Q: The target is a DUF2237 domain-containing protein from Ustilaginomycotina.

Target sequence: MDRPLNVFGRPLTQCGTNPMTGFYRDGYCNTGTADGGSHTVAAVVSQKWLEFSASKGNDLRPILSDGCPWCLCVSRWKQSFDAFKRGELPKEGVPKVKLDATHQHALVVVSLEDLQGFAFEDGRGGSGAQDPARGGPIR

Starting minibinder: QKSRREELKEIFDDDFVELVMSPSFYELQYKFLQKMKKKGIGYDKAFKKYLKVAKKVLKKNGIKFTKKVEKFLKEEAKYAYYN

Structure prediction before any mutation:
């Protein structure tokens, strides 16, 4: 009965299946008490982020490449966001976020506003951080 | 449009699919492989250690260990190790 909900309180959509992602390996960034990593942020990773995260002990390069959708640990997304805020990582080093596919539990750790600043746009590369005219939670 | 569970049941016995898709099995897999990674144990060695534990769980549940099962577990364990 209870469908997982995204950061907007709507039904969670699929993050991706190639490569297959999600803690339960079904393409959804679903979570639960069994998910010790809280793999709730539906991201589109970049090469810059893969290198950054590897330098922080989270080396996903053996299974991911630039452009792959992936359900990230919320703490790892936050790690890159914080580094960007400190001027230690360029903006493109923070993964873009598929908000409709991001589980509402991510909001325990990061704010919706911060996630919206890195929204993934289907038209390639729309980031809310550089486009204030795109206010509000649209796709 | 088939669920992951449905897709796997076309390939594997129902009892195997229910086991490996249970929350407790995902938790065991993730915790074990993350512990190996934090200890600096490379993936191939980590998987061999994990497989010994996984085989015991399969046997306890009356599930036969086959080459198909091993290949599936290796792919799933890779996710748990690196992520």
């Amino acid at each position: 009965m209870d469908r997982p909900l995204n950061v907007f309180g709507r039904p969670l959509t699929q993050c991706g299946t190639n490569p297959m992602t999600g803690f339960y390996r079904d393409g959804y960034c679903n979570t639960g008490t069994a998910d010790g990593g809280s793999h709730t942020v539906a991201a589109v990773v970049s090469q810059k982020w893969l290198e950054f995260s590897a330098s922080k002990g989270n080396d996903l390069r053996p299974i991911l490449s630039d452009g792959c959708p992936w359900c990230l640990c919320v703490s790892r997304w936050k790690q890159s966001f914080d580094a960007f805020k400190r001027g230690e990582l360029p903006k493109e080093g923070v993964p873009k976020v598929k908000l409709d596919a991001t589980h509402q539990h991510a909001l325990v750790v990061v704010s919706l506003e911060d996630l919206q600043g890195f929204a993934f746009e289907d038209g390639r590369g729309g980031s809310g951080a550089q486009d204030p005219a795109r206010g509000g939670p649209i796709r | 449009q088939k669920s992951r569970r449905e897709e796997l049941k076309e390939i594997f016995d129902d009892d195997f699919v229910e086991l490996v898709m249970s929350p407790s099995f995902y938790e065991l897999q993730y915790k074990f492989l993350q512990k190996m990674k934090k200890k600096g144990i490379g993936y191939d060695k980590a998987f061999k250690k994990y497989l010994k534990v996984a085989k015991k769980v399969l046997k306890k549940n009356g599930i036969k260990f086959t080459k198909k099962v091993e290949k599936f577990l290796k792919e799933e364990a890779k996710y748990a190790y690196y992520n």

A: All structures and effects on binding described here are computed predictions, not measurements.

Q: Where does the binder's Y26L variant stand relative to the starting design?

A: Ahead in predicted binding, so Y26L is carried forward. In helix 3, the tyrosine packs against target F23 and Y24 and hydrogen-bonds to the Y24 backbone. Leucine gives up that bond but keeps both packing partners, suggesting that a hydrophobic fit is what this aromatic patch needs.

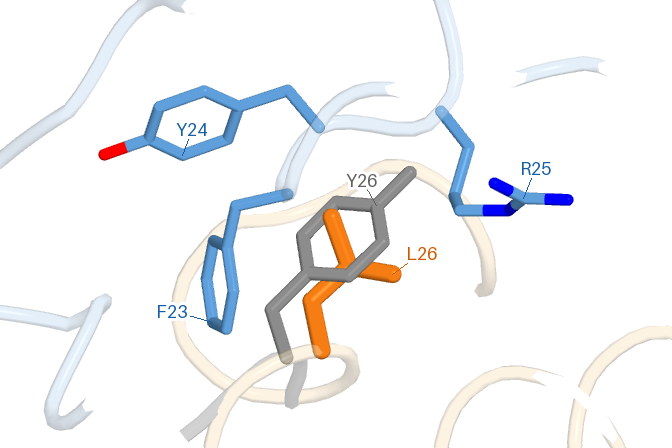
Y26L beside target F23, Y24 and R25, with the old side chain gray, the new one orange and target residues blue. Each close-up shows one of several predicted models, with close polar atoms joined by dashes; the text follows the consensus of the predictions, so the two can differ.

Q: Does R4Y/A80G make the association less stable?

A: No, predicted stability is about the same, and neither mutation is kept. Binder R4, in helix 1, rests on target M20, while tyrosine reaches both M20 and R25. Position 80, in helix 5, has no steady contact either way. Glycine tends to weaken helices, which could mask a benefit from the tyrosine.

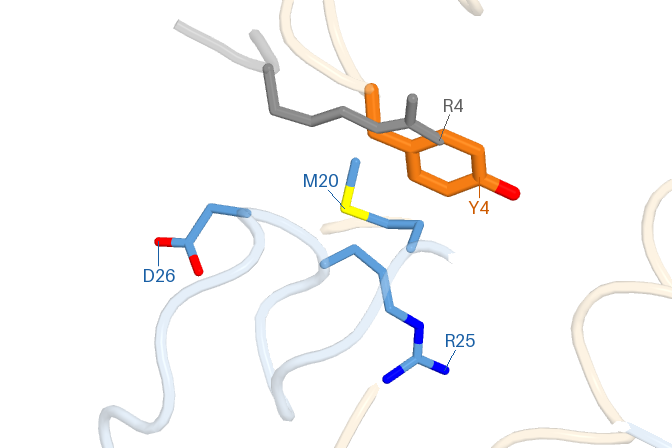
R4Y with target M20, R25 and D26.

Q: Does E27D/E76V gain or lose affinity compared with the best design so far?

A: It is predicted to lose a great deal, and no reliable binding pose emerges. Binder E27, in helix 3, lies against target A34, and E76, in helix 5, forms a salt bridge with target R25. Aspartate has a shorter reach and valine has no charge, so either could be responsible.

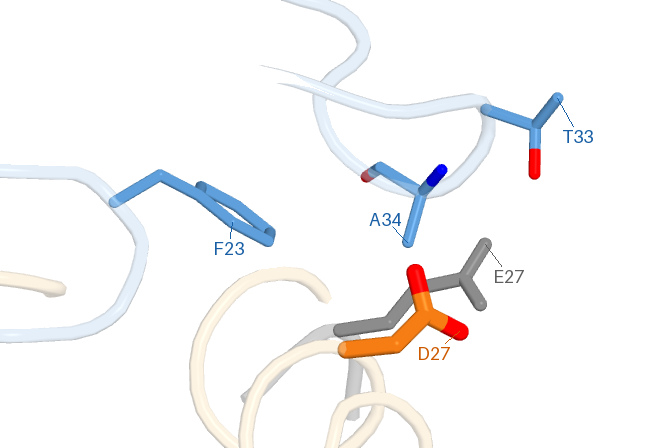
E27D near target F23, T33 and A34.

Q: Is M21R/N83S an improvement or a regression?

A: Neither; it is modelled as on par and is not adopted. Binder M21, in helix 2, only grazes the target, whereas arginine packs on target R25 and hydrogen-bonds to the Y24 backbone. At the binder's C-terminus, serine keeps asparagine's hydrogen bond to target H39 but loses W70. The E76 salt bridge also disappears, so gains and losses may cancel.

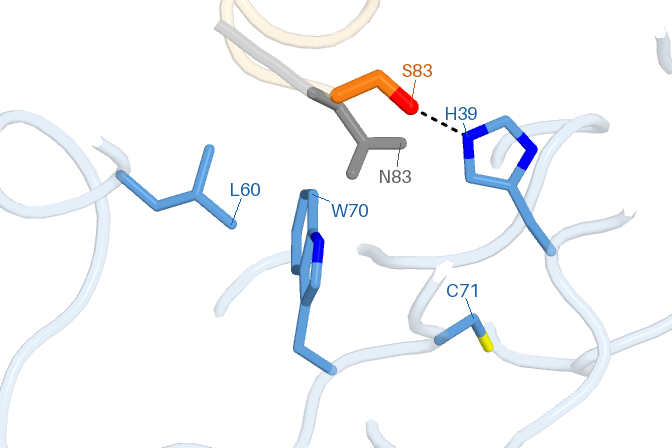
N83S among target H39, L60, W70 and C71.

Q: Can K37R/E76K out-bind the best design so far?

A: No, it is predicted to fall far short, with no dependable pose. Binder K37, in helix 3, just brushes target G57 and N58, and arginine preserves its charge. The likelier cause is E76K, which puts a positive charge where an acid paired with target R25.

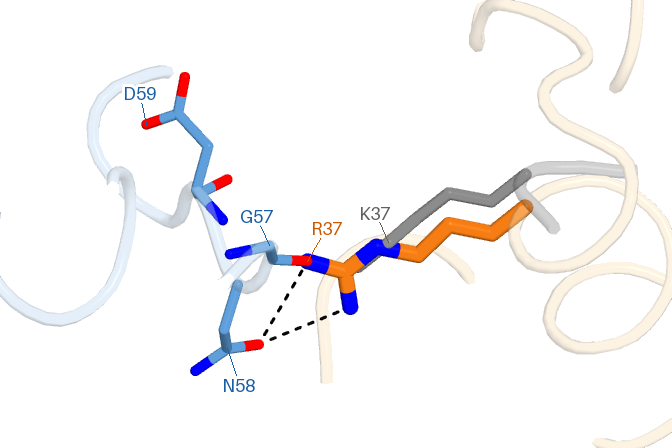
K37R near target G57, N58 and D59.

Q: Is Y30K/Y79D a favourable change for binding?

A: No, it is predicted to be highly unfavourable, and the binder cannot be placed with confidence. Its Y30, in helix 3, packs against target F23 and H39, while Y79, in helix 5, covers target P19, R25, I63 and W70. Replacing both rings with charged groups probably strips away important packing.

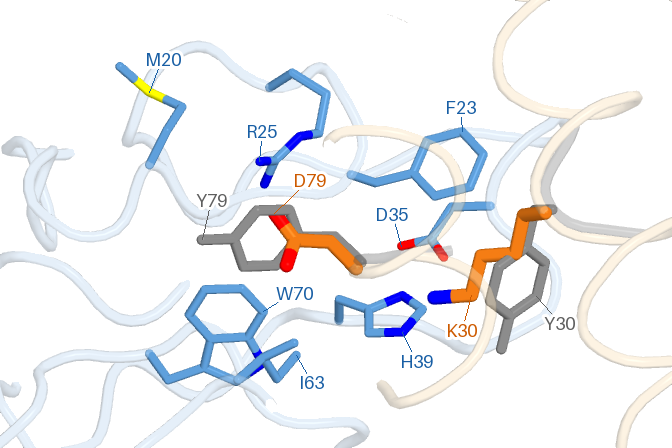
Y30K/Y79D laid onto the earlier pose, near target F23, R25, H39, I63 and W70.

Q: Where does R4Y/Y30V stand against the best design so far?

A: Far behind in predicted binding, without a trustworthy pose. Tyrosine at binder position 4, beside target M20, is tolerated in the earlier pairing, so suspicion falls on Y30V. Valine is hydrophobic but probably too short to replace a ring against target F23 and H39.

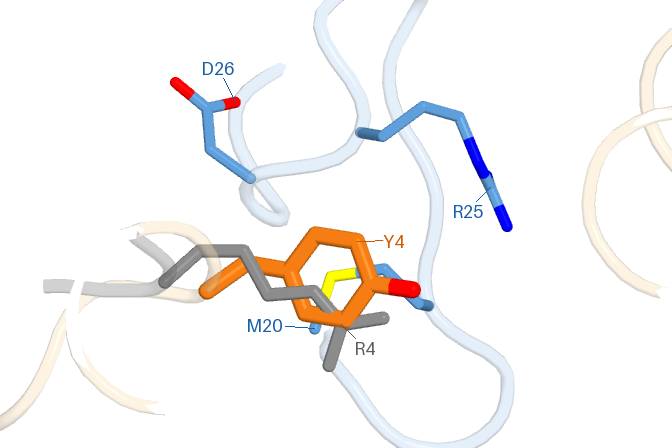
R4Y laid onto the earlier pose, with target M20, R25 and D26.

Q: Does Y30F/K37N destabilize the complex?

A: Yes, the modelled association becomes less stable. Phenylalanine still packs on target F23 and H39, while asparagine loses lysine's light contact with target G57 and N58. The cost could come from the missing hydroxyl, the missing lysine or both.

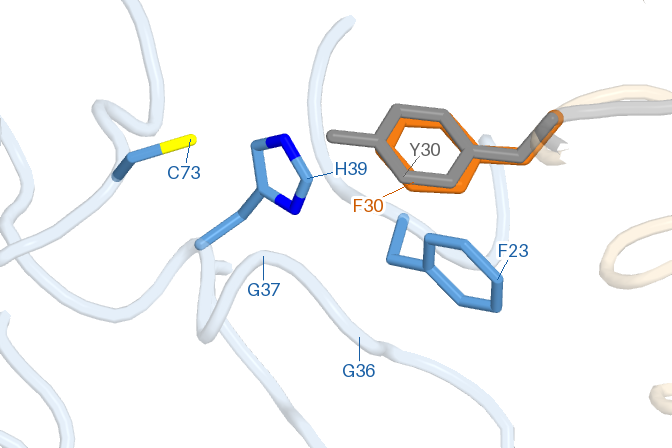
Y30F with target F23, G36, G37 and H39.

Q: Does K37L gain or lose affinity?

A: It loses predicted affinity. Leucine makes no steady contact where lysine skims target G57 and N58, and binder N83 loses its hydrogen bond and packing with target W70. A long, polar side chain may suit this edge of the site better than its faint contacts imply.

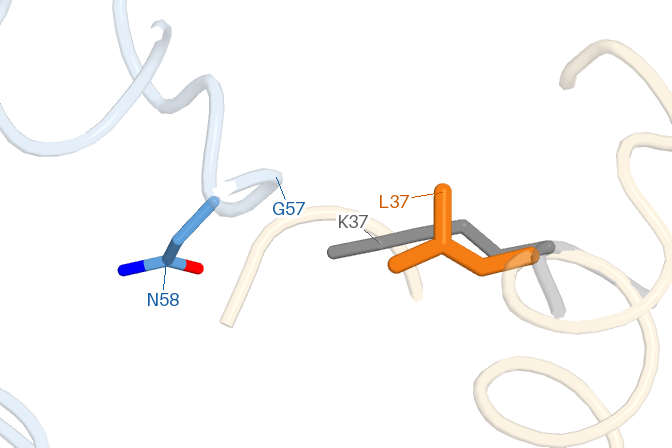
K37L beside target G57 and N58.

Q: Is Y30W/N83Q an improvement or a regression?

A: A predicted regression. Tryptophan retains target F23 and H39 and also touches G36 and G37. Glutamine keeps the hydrogen bond to target H39 but loses W70. The larger ring may fit less well, or the longer amide may be misplaced; this pairing cannot separate them.

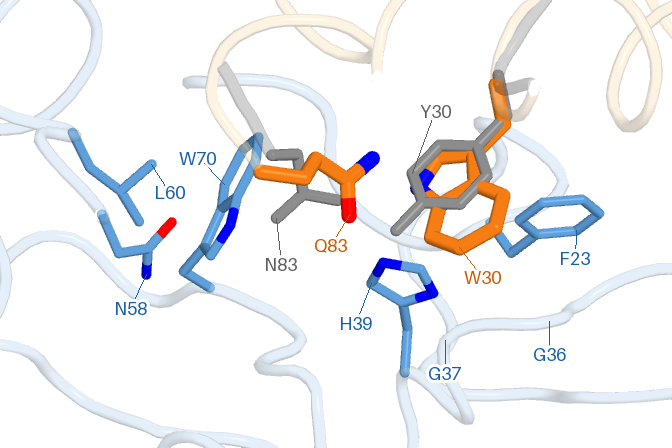
Y30W/N83Q with target F23, G36, G37, H39 and W70.

Q: Can Y79W out-bind the best design so far?

A: No, its predicted binding falls short. Tryptophan keeps target R25 and W70 but trades P19 and I63 for G22, F23 and H39. The bulkier ring apparently sits differently, and touching more of the target does not make it a better fit.

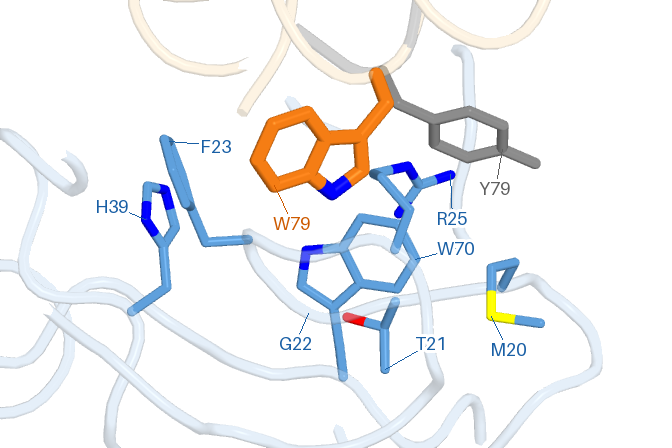
Y79W among target G22, F23, R25, H39 and W70.

Q: Is R4F/E27P favourable for binding?

A: No, the prediction is strongly unfavourable and yields no convincing pose. The mutations replace the binder residues touching target M20 and A34. Phenylalanine resembles the tyrosine tolerated at position 4, so proline, which can disrupt helix 3, is the stronger suspect.

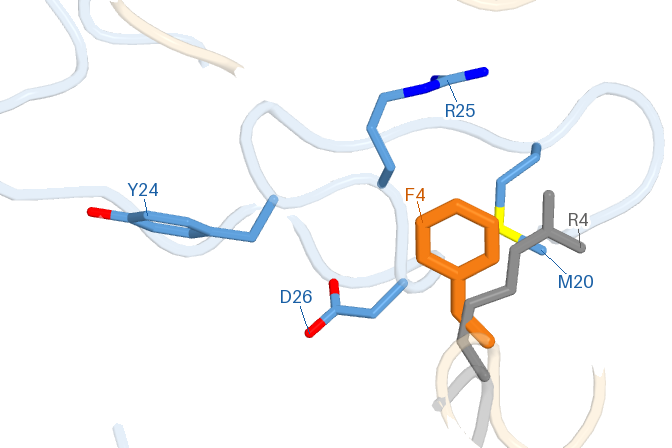
R4F laid onto the earlier pose, near target M20, Y24, R25 and D26.

Q: Where does R4K/E27A stand?

A: Far behind the best design so far in predicted binding. Lysine still touches target M20 and alanine still touches target A34, though binder Y79 loses target P19. These contacts do not explain so large a drop. Every variant replacing E27 fares badly, but each carries a second mutation.

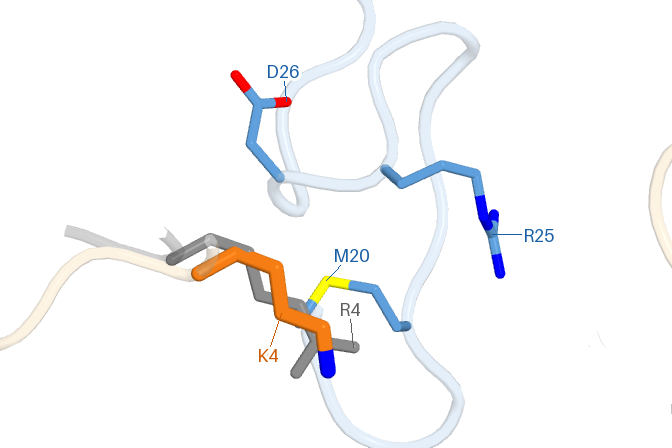
R4K with target M20, R25 and D26.

Q: Does M21F/L73I make the association less stable?

A: No, it is predicted to become more stable, and both mutations are carried forward. Where methionine only grazes target Y24, R25 and D26, phenylalanine packs on R25, plausibly because aromatic faces suit arginine's flat, charged group. Binder position 73, in helix 5, has no steady target contact before or after, but isoleucine could contribute through the fold.

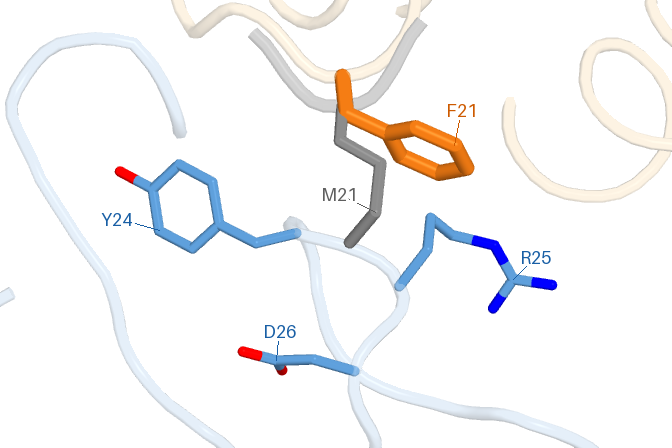
M21F beside target Y24, R25 and D26.

Q: Does R4Y/Y79F gain or lose affinity?

A: It gains predicted affinity and becomes the best design so far. Tyrosine keeps the contact with target M20 while removing a positive charge that now lies close to target R25. Phenylalanine preserves the packing on target R25, I63 and W70, and binder R5 gains a hydrogen bond to the target's Y24 backbone. Reduced repulsion and a less polar ring could both help.

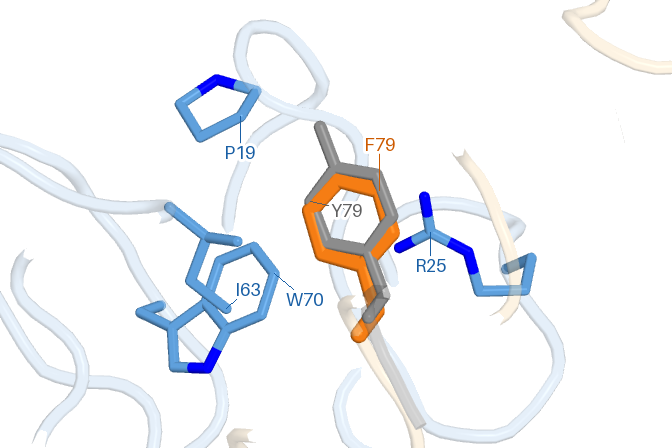
Y79F with target P19, R25, I63 and W70.

Q: Is K9Y/Q29R an improvement or a regression?

A: A regression in modelled binding. Binder position 9, in helix 1, has no steady contact as either residue. Q29, in helix 3, has none either, but arginine there brings a positive charge near target R25. Repulsion is a plausible explanation.

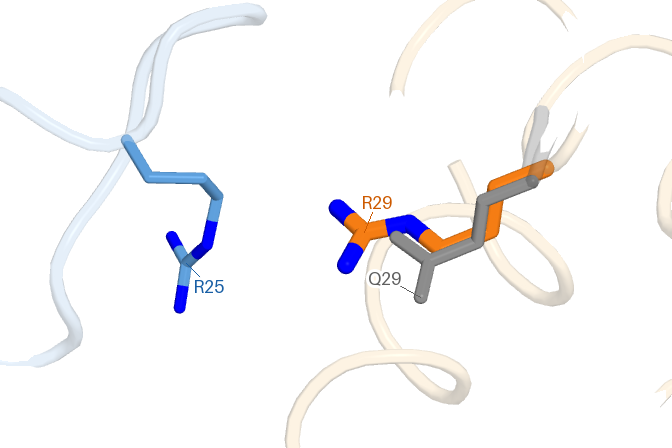
Q29R near target R25.

Q: Can Y50F out-bind the best design so far?

A: No, it is predicted to tie and is not kept. Neither ring at this position in helix 4 makes steady contact with the target, so the hydroxyl appears to matter little.

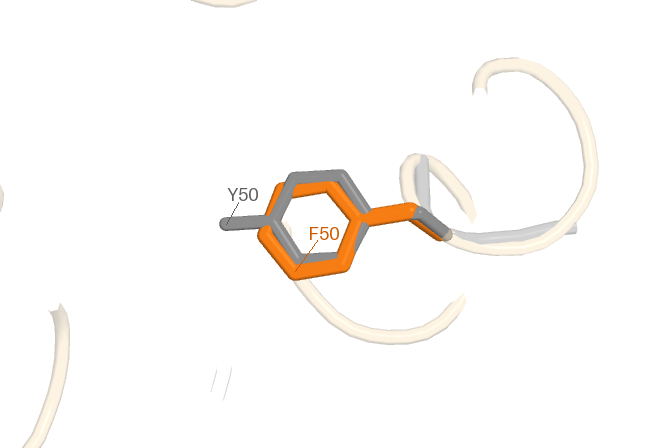
Y50F, with no target residue close enough to be drawn.

Q: Is L26A/Y30F favourable for binding?

A: No, it is predicted to be very unfavourable, with no reliable pose. Binder L26 packs on target F23 and Y24, and Y30 on target F23, G36, G37 and H39. Since the earlier variant with Y30F retains a pose, shrinking leucine to alanine probably does much of the damage.

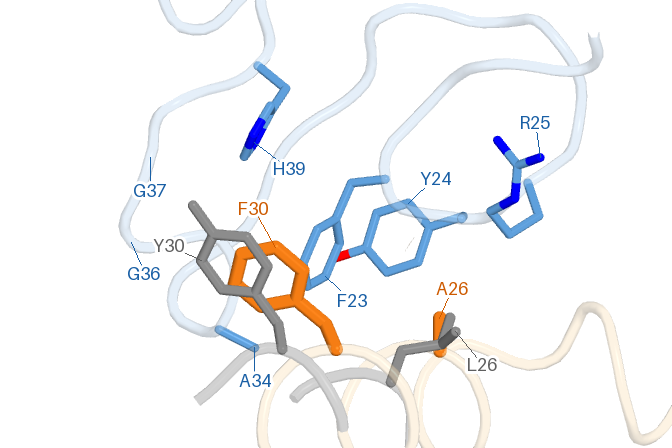
L26A/Y30F laid onto the earlier pose, near target F23, Y24, G36, G37 and H39.

Q: Which design is best overall?

A: The one carrying R4Y/M21F/Y26L/L73I/Y79F. It has a confidently modelled interface and is predicted to bind far better than the starting design.

Final sequence: QKSYREELKEIFDDDFVELVFSPSFLELQYKFLQKMKKKGIGYDKAFKKYLKVAKKVLKKNGIKFTKKVEKFIKEEAKFAYYN

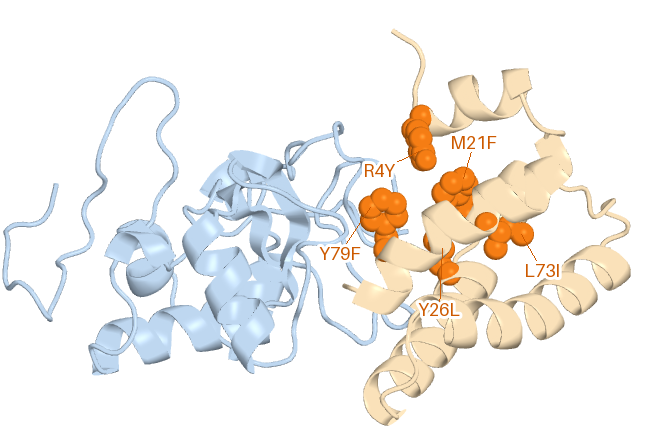
The final complex, with the target pale blue, the binder pale orange and side chains that differ from the start as orange spheres.

Q: What does this target want from a binder?

A: The predictions favor well-sized hydrophobic side chains on two patches. Binder L26 and Y30 cover target F23, Y24 and H39, while binder F79 and Y82 cover the region around target P62, I63 and W70. Around target R25, they favor an acid at binder position 76 and aromatic rings at 21 and 79, with binder Y4 on nearby M20. Several of these preferences rest on paired mutations.

They also favor keeping the binder's polar residues: R5 bonding to the target's Y24 backbone, E27 against target A34, K37 at the edge, and N83 bonding to target H39 and W70. The changes they suggest avoiding are added positive charge facing target R25, small side chains at binder positions 26 and 30, charged replacements for the rings at 30 and 79, tryptophan at 79, and proline in helix 3.